Let's start with a tryptophan. It sits in a loop of our target, a MerR DNA-binding transcriptional regulator from Syntrophobacteraceae, and with the phenylalanine next door it offers a broad aromatic surface to our binder, a nanobody.

Here is the target: MVEKRFCIVRRSTFYGSHFWGLTLAELASLCGVHPDLIIRFVHLGLLDPLEERDGVPSLFAPSSVDRVHKIVRLRRDLGINYVGIGVVLDLMHRIETLESRLRELERAMIGCRTERP

And here is the starting nanobody: EVQLVESGGGLVQPGGSLTLSCAASGFTVSNNNTAWYRQAPGKKRELVAGIKPDGSTQYADSVKGRFTISRDNAKNSVYLQMNSLRAEDTAVYYCAALIEDRDRNREKYYWGQGTLVTVSS

A model of the two together, with the target as the first chain:
Amino acid sequence: MVEKRFCIVRRSTFYGSHFWGLTLAELASLCGVHPDLIIRFVHLGLLDPLEERDGVPSLFAPSSVDRVHKIVRLRRDLGINYVGIGVVLDLMHRIETLESRLRELERAMIGCRTERP
Amino acid sequence: EVQLVESGGGLVQPGGSLTLSCAASGFTVSNNNTAWYRQAPGKKRELVAGIKPDGSTQYADSVKGRFTISRDNAKNSVYLQMNSLRAEDTAVYYCAALIEDRDRNREKYYWGQGTLVTVSS
């Protein structure tokens, strides 16, 4: 069912013409959205570009594909406004950070107690 | 804390060779795009060579065939081998990396202090 154009980030790597990342056009194309939507996300503070040219976002990190997908999913699935989407994204980031730190602590605790079976 | 420390710059004659080193800490060079830039007096900083985690490389046209970027994952370091040096290669060379900014869940450029390469008779 899913077309080849579906943005799947299994390795968090997407190819672009620029060494550091994706142009506005490339990001929009990979995500299947119009570039104006990407620009709107930048203006709303939902997405940060790596570089701007003449005040227009021109370069995005490869991780921006995942970020755009999250925004689109949240808008579609929850029907919340973009301010609410910003809050959800911050909370999701916080959860991911805490889970990462929990895994680090669990490894440290296992190391202190003895080798695992 | 992310740090990039360049070394290996110096004075060299035209046609000579020089190896620049970039020692990285606070991230792993095997997982992040890293690159060498240079800036000559009065000019904009320009990309010289880059290497991605998958090992793929990119070079400025002006250095292709003369410069080689490589990395040593065990030493967490990136290198620039410069051969057949010319006067126009005189510049301050910077190591750069694109690394996730923990505060904002976004990538950010990090730069070293630079190392001067002078190609002169």

The structures and binding effects I describe may be plausible, but they are computed, not measured. Numbering runs sequentially along each chain, with no antibody scheme.

That tryptophan is the target's W20, and its neighbour is F19. The binder's N33 and A35 lie against both, while its CDR3 stretches from W20 out to the target's D48, S63 and H93. We compare each mutant with the best design so far, which I call the reference.

## Mutant 1: T34V/L98N

The T34V/L98N substitutions greatly reduce predicted affinity. In the reference, CDR3's L98 rests against the target's W20 and L50, while CDR1's T34 only grazes the aromatic pair. The mutant cannot be placed reliably. A polar amide probably suits that greasy patch poorly, though we cannot separate the two mutations.

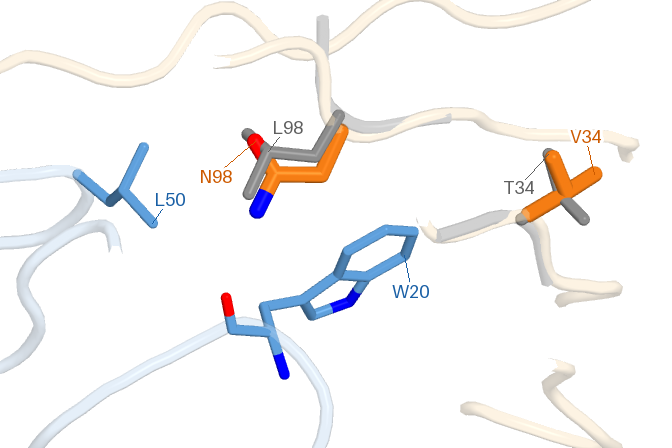
L98N and T34V overlaid on the reference pose, with old side chains gray, new ones orange, and the target's W20 and L50 blue. These views use one predicted model apiece and draw its polar contacts as dashes; some don't hold up in repeat predictions, and the text doesn't count them.

## Mutant 2: D54A/A97M/R106N

The binder bearing D54A/A97M/R106N is predicted to stick far worse than the reference. CDR2's D54 and CDR3's A97 make little or no contact, but R106, also in CDR3, forms a salt bridge with the target's D48. Losing that charge may matter, although we have no dependable complex to inspect.

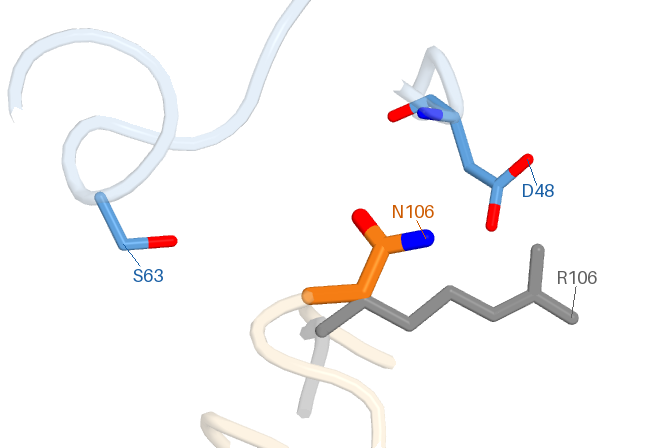
R106N on the reference pose, near the target's D48 and S63.

## Mutant 3: A35F

In silico, the A35F variant's affinity declines sharply. This CDR1 alanine tucks its methyl group against the target's F19 and W20. With phenylalanine there, no convincing binding mode emerges, and I infer that the space is too tight for another ring.

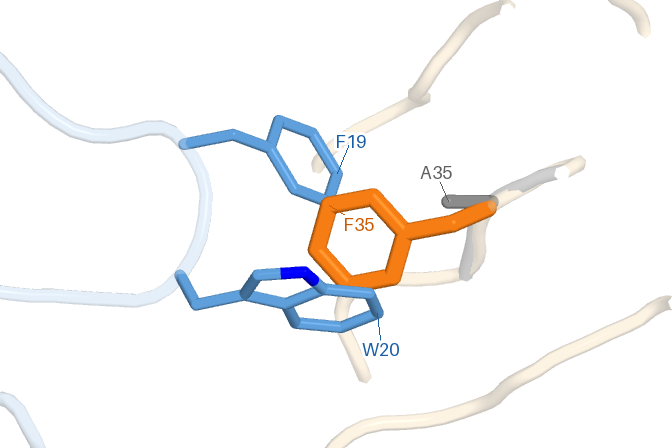
A35F on the reference pose, beside the target's F19 and W20.

## Mutant 4: A35Y/I51R

The A35Y/I51R substitutions greatly reduce computed affinity. Again a ring replaces the methyl beside the target's aromatic pair, while CDR2's I51, which only brushes F19, becomes charged. The resulting pose is uncertain, but crowding at position 35 would fit both this mutant and the previous one.

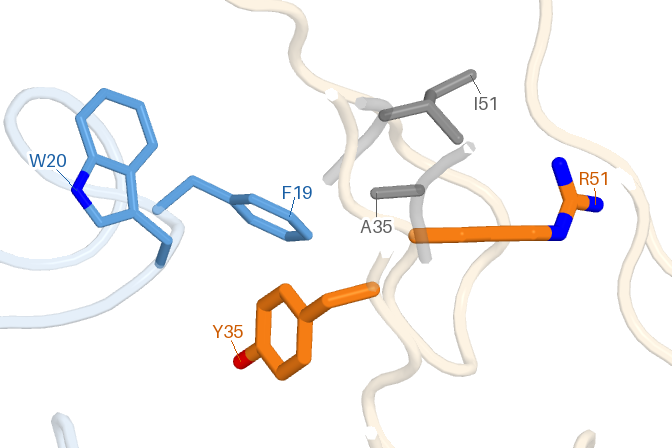
A35Y and I51R with the target's F19 and W20.

## Mutant 5: N33P

The binder bearing N33P is predicted to stick better, and it becomes our reference. In CDR1, asparagine hydrogen-bonds to the backbone of the target's F19 and touches both F19 and W20. Proline gives up the bond but keeps the packing, and the binder's K52 now reaches the target's Y15. Perhaps its rigid, nonpolar ring steadies the loop against the aromatics.

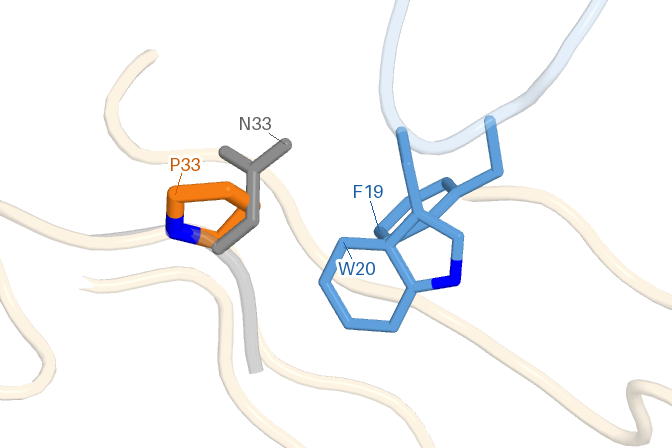
N33P beside the target's F19 and W20.

## Mutant 6: G50M/Q58I/Y109V

In silico, affinity falls far below the reference with G50M/Q58I/Y109V. In CDR2, G50 skims the target's F19 and Q58 leans on it. CDR3's Y109 contacts the target's W20, L50 and E51, hydrogen-bonding to the last. Both sides of the aromatic site change at once, and without a trustworthy pose the cause stays open.

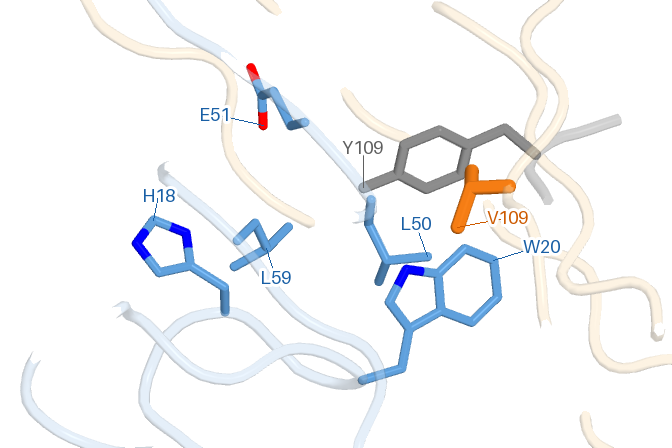
Y109V among the target's W20, L50 and E51.

## Mutant 7: T34W/I51W/Y109L

The T34W/I51W/Y109L substitutions enhance predicted affinity, so we carry all three forward. Leucine 109 keeps the target's W20 but lets go of L50 and E51. The new tryptophans, like their predecessors, hardly meet the target.

Elsewhere, the binder's P53 gains the target's W20 and P62, and its D54 replaces its K52 against the target's Y15, while its P33 leaves F19. The tryptophans may reshape the loops indirectly, but no single mutation can take the credit.

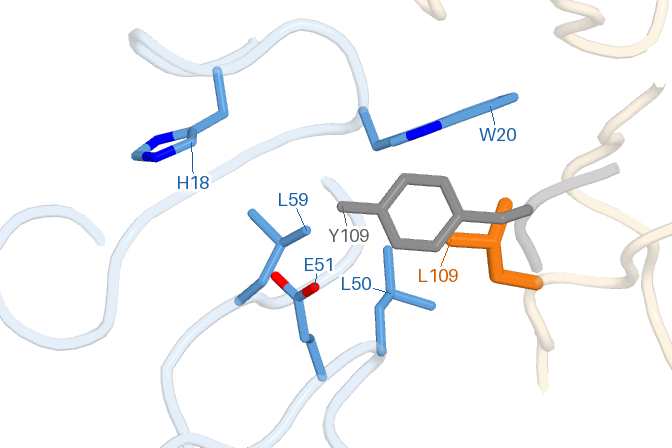
Y109L among the target's W20, L50 and E51.

## Mutant 8: W34L/L109G

The binder bearing W34L/L109G is expected to stick far worse than this new reference. Glycine removes the side chain lying against the target's W20, and leucine shrinks the binder's W34, which makes only a glancing contact. No credible complex results, possibly because both packing and internal support are lost.

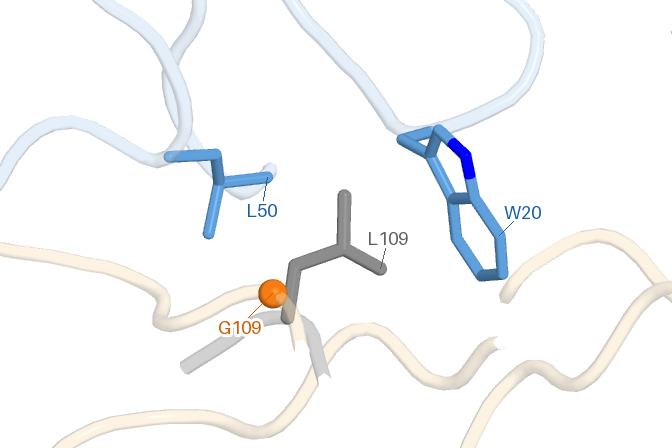
L109G on the reference pose, near the target's W20 and L50.

## Mutant 9: P33A/G50Y/D54E

In silico, the P33A/G50Y/D54E variant's affinity drops steeply. In the reference, these positions meet the target's W20, F19 and Y15, respectively, with G50 only just in reach. I suspect tyrosine is too bulky for the glycine's place, but the pose is unresolved and either companion could contribute.

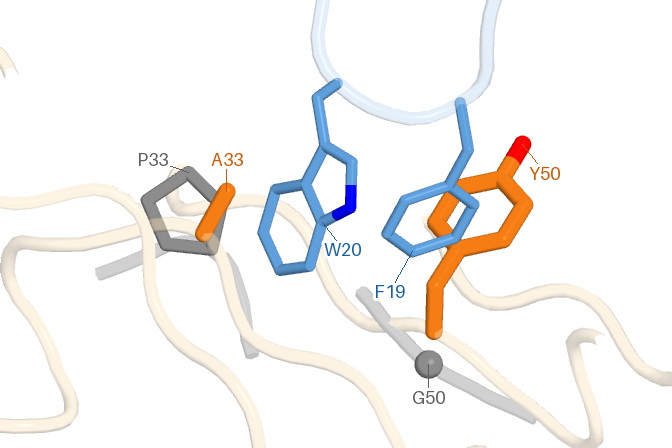
P33A and G50Y on the reference pose, with the target's F19 and W20.

## Mutant 10: R106F

The R106F substitution is about neutral for predicted affinity, and we keep arginine. It pairs with the target's D48 and hydrogen-bonds to the G45 backbone, but sits near the target's positively charged R67. Phenylalanine instead lies against the target's L46, L47, D48 and R67. Added packing and relief from repulsion may offset the lost polar bonds.

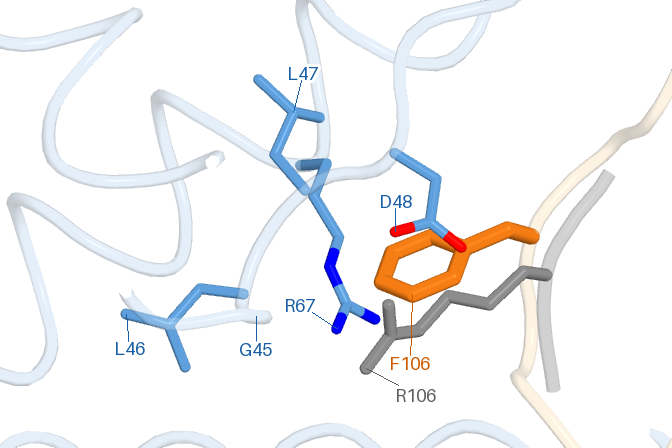
R106F with the target's G45, L46, L47, D48 and R67.

## Mutant 11: A97L

The binder bearing A97L is predicted to stick about as well as the reference, which stays unchanged. Alanine and leucine both merely brush the target's W20, so the extra carbons seem to add little to the interface.

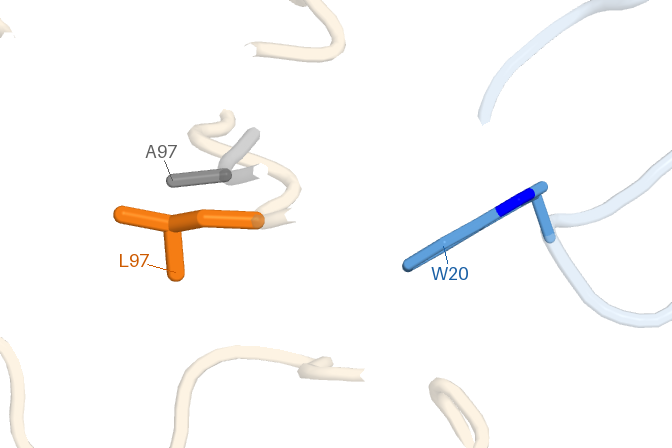
A97L near the target's W20.

## Mutant 12: W51I/N105G

In silico, the W51I/N105G variant's affinity is on par with the reference, and neither mutation is kept. CDR3's N105 touches and hydrogen-bonds to the target's H93, in a helix; glycine bonds through its backbone instead. Position 51 remains at the edge of the target's F19. The binder's K52 regains the target's Y15, while its P53 loses Y15, W20 and P62, at no apparent net cost.

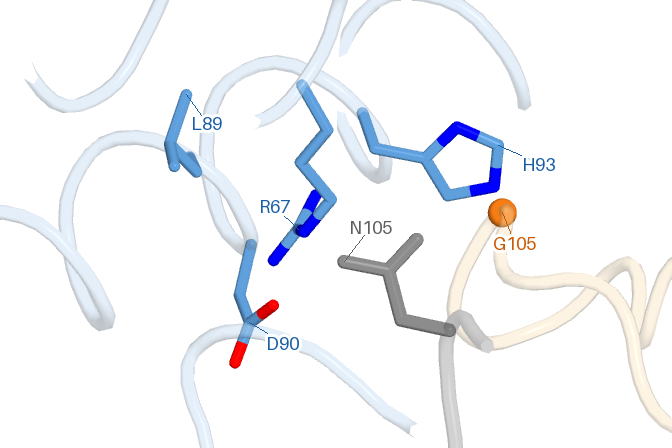
N105G near the target's R67, D90 and H93.

## Mutant 13: G50V/W51V

The G50V/W51V substitutions greatly reduce modelled affinity. Valine 50 now presses on the target's F19, but the binder's V51 and K52 lose touch with that ring, and its P53 leaves the target's W20 and P62. So a new contact need not help: a side chain at 50 may displace its neighbours.

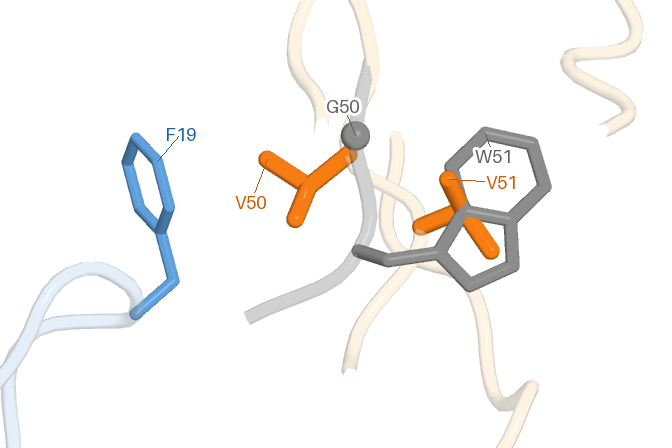
G50V and W51V by the target's F19, with the reference laid onto the mutant's pose.

## Mutant 14: D54S/N105L

The binder bearing D54S/N105L is predicted to stick worse than the reference. Serine loses aspartate's contact with the target's Y15, and leucine touches the target's H93 without a hydrogen bond. The binder's P53 disengages, while its K52 picks up Y15 and the F19 backbone. Either mutation could be responsible.

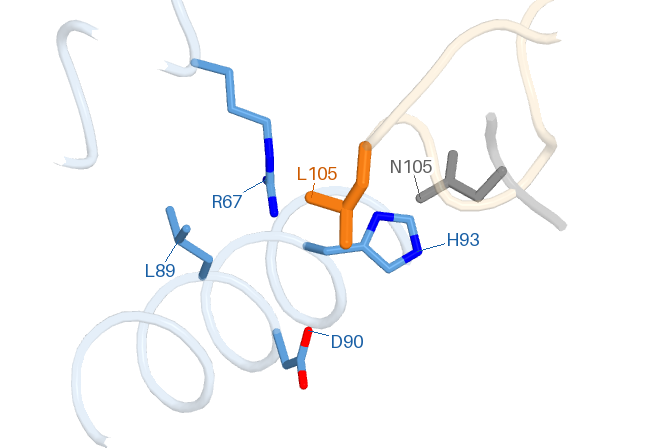
N105L near the target's D90 and H93, with the reference laid onto the mutant's pose.

## Mutant 15: D54L

In silico, the D54L variant's affinity declines. Leucine fails to hold the target's Y15, and the binder's P53 again loses its contacts, though its K52 bonds to the target's F19 backbone. Mutant 12 tolerates the same P53 losses, so I infer that aspartate's own fit beside Y15 matters.

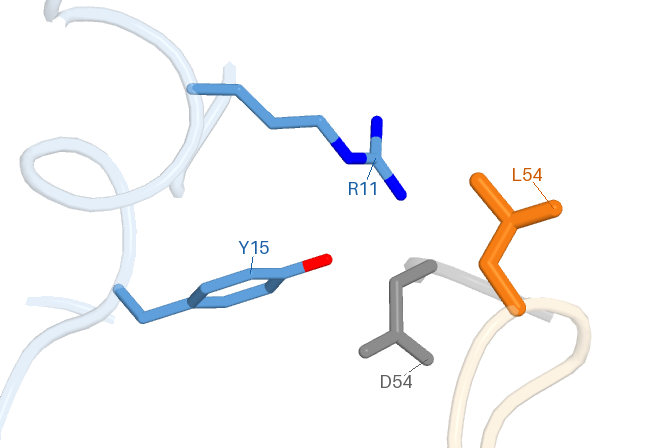
D54L with the target's R11 and Y15.

## Mutant 16: W51Y/L98S/R106H

The W51Y/L98S/R106H substitutions reduce predicted affinity. Serine 98 keeps the target's W20 but loses L50. Histidine 106 hydrogen-bonds to the target's D48, giving up the salt bridge and the bond to G45, and position 51 stays peripheral. Thinner packing and weaker charge pairing are both plausible causes.

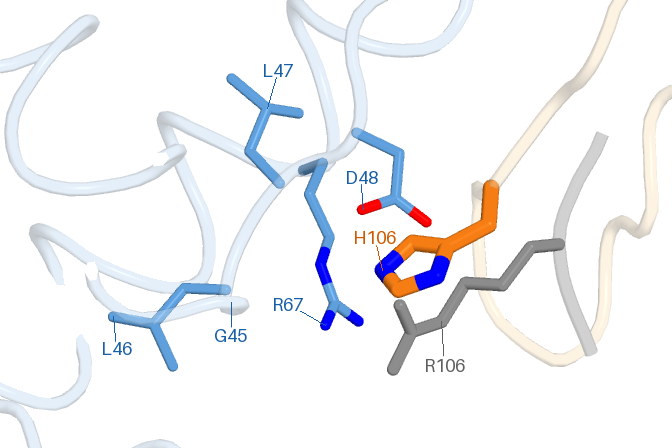
R106H near the target's G45, D48 and R67, with the reference laid onto the mutant's pose.

## Mutant 17: A96M/N105Q

The binder bearing A96M/N105Q is expected to stick far worse than the reference. Both mutations lengthen CDR3 side chains already touching the target, A96 at W20 and N105 at H93. Overcrowding is a reasonable guess, but there is no reliable structure to check it against.

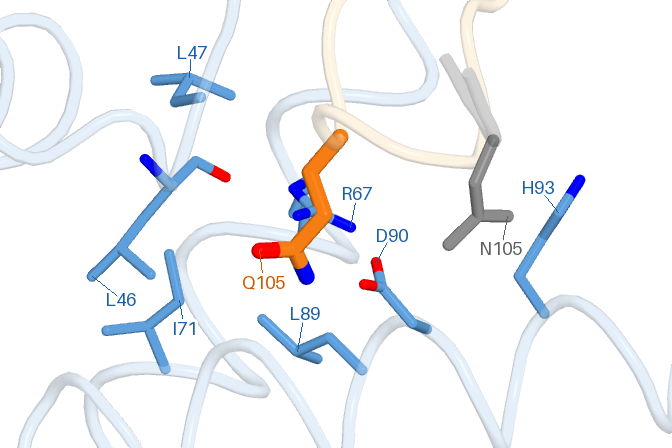
N105Q on the reference pose, near the target's R67, D90 and H93.

## Mutant 18: A35I/P53H/N105Y

In silico, affinity declines drastically with A35I/P53H/N105Y. In the reference, A35 meets the target's aromatic pair, P53 its Y15, W20 and P62, and N105 its H93. All three grow, and the binder finds no clear placement. That agrees with tight space at 35, without isolating it.

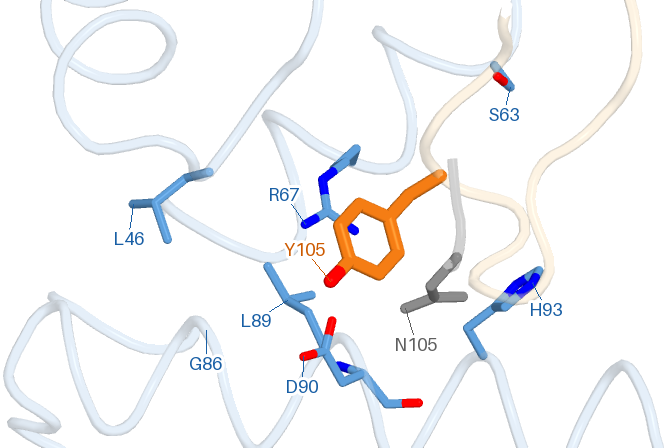
N105Y on the reference pose, near the target's R67, D90 and H93.

## Mutant 19: N105G/E107D

The N105G/E107D substitutions enhance predicted affinity, and we keep both. Glycine gives up the hydrogen bond to the target's H93 and now only grazes it. Aspartate, like glutamate, touches the target's A61 and bonds to S63, while the binder's L98 gains A61. A flexible glycine and a shorter acid may let CDR3 settle closer, though the contacts explain little and neither mutation is tested alone.

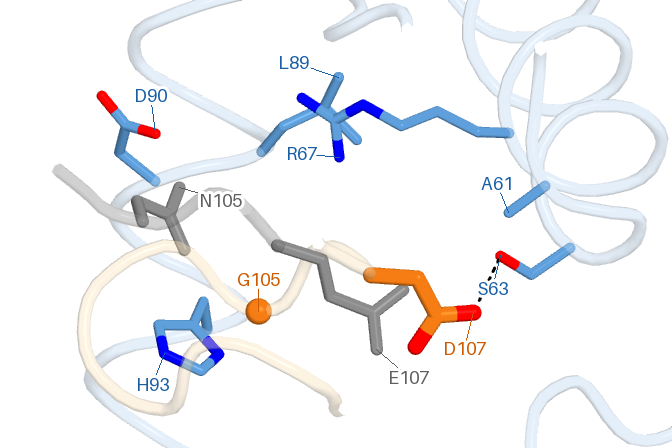
E107D and N105G with the target's A61, S63 and H93.

## What this target wants

That mutant is our best overall. It carries N33P/T34W/I51W/N105G/E107D/Y109L and is predicted to bind far better than the start.

Here is its sequence: EVQLVESGGGLVQPGGSLTLSCAASGFTVSNNPWAWYRQAPGKKRELVAGWKPDGSTQYADSVKGRFTISRDNAKNSVYLQMNSLRAEDTAVYYCAALIEDRDRGRDKLYWGQGTLVTVSS

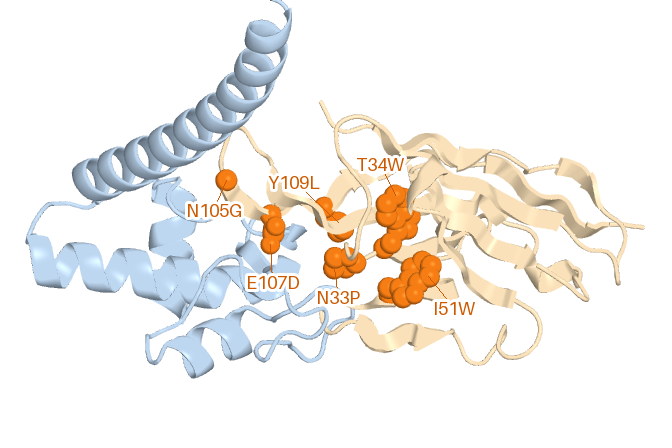
The final complex, with the target pale blue, the binder pale orange, and side chains that differ from the start as orange spheres.

So we return to the target's W20 and F19. The predictions favor a snug, largely nonpolar cradle around them: the binder's proline at 33, alanines at 35 and 96, and leucines at 98 and 109. Its framework Y37 hydrogen-bonds to W20, and its L47, K52 and Q58 flank F19. Tryptophans at 34 and 51 accompany a gain, though their role looks indirect.

Further out, the predictions favor aspartate at 54 beside the target's Y15, and glycine at 105 together with aspartate at 107, which bonds to the target's S63. Position 106 accepts either arginine or phenylalanine beside the target's D48.

They most clearly disfavor bulk at binder position 35. On the less certain evidence of combined mutations, they also argue against enlarging G50 or A96, and against small or polar replacements for the leucines at 98 and 109.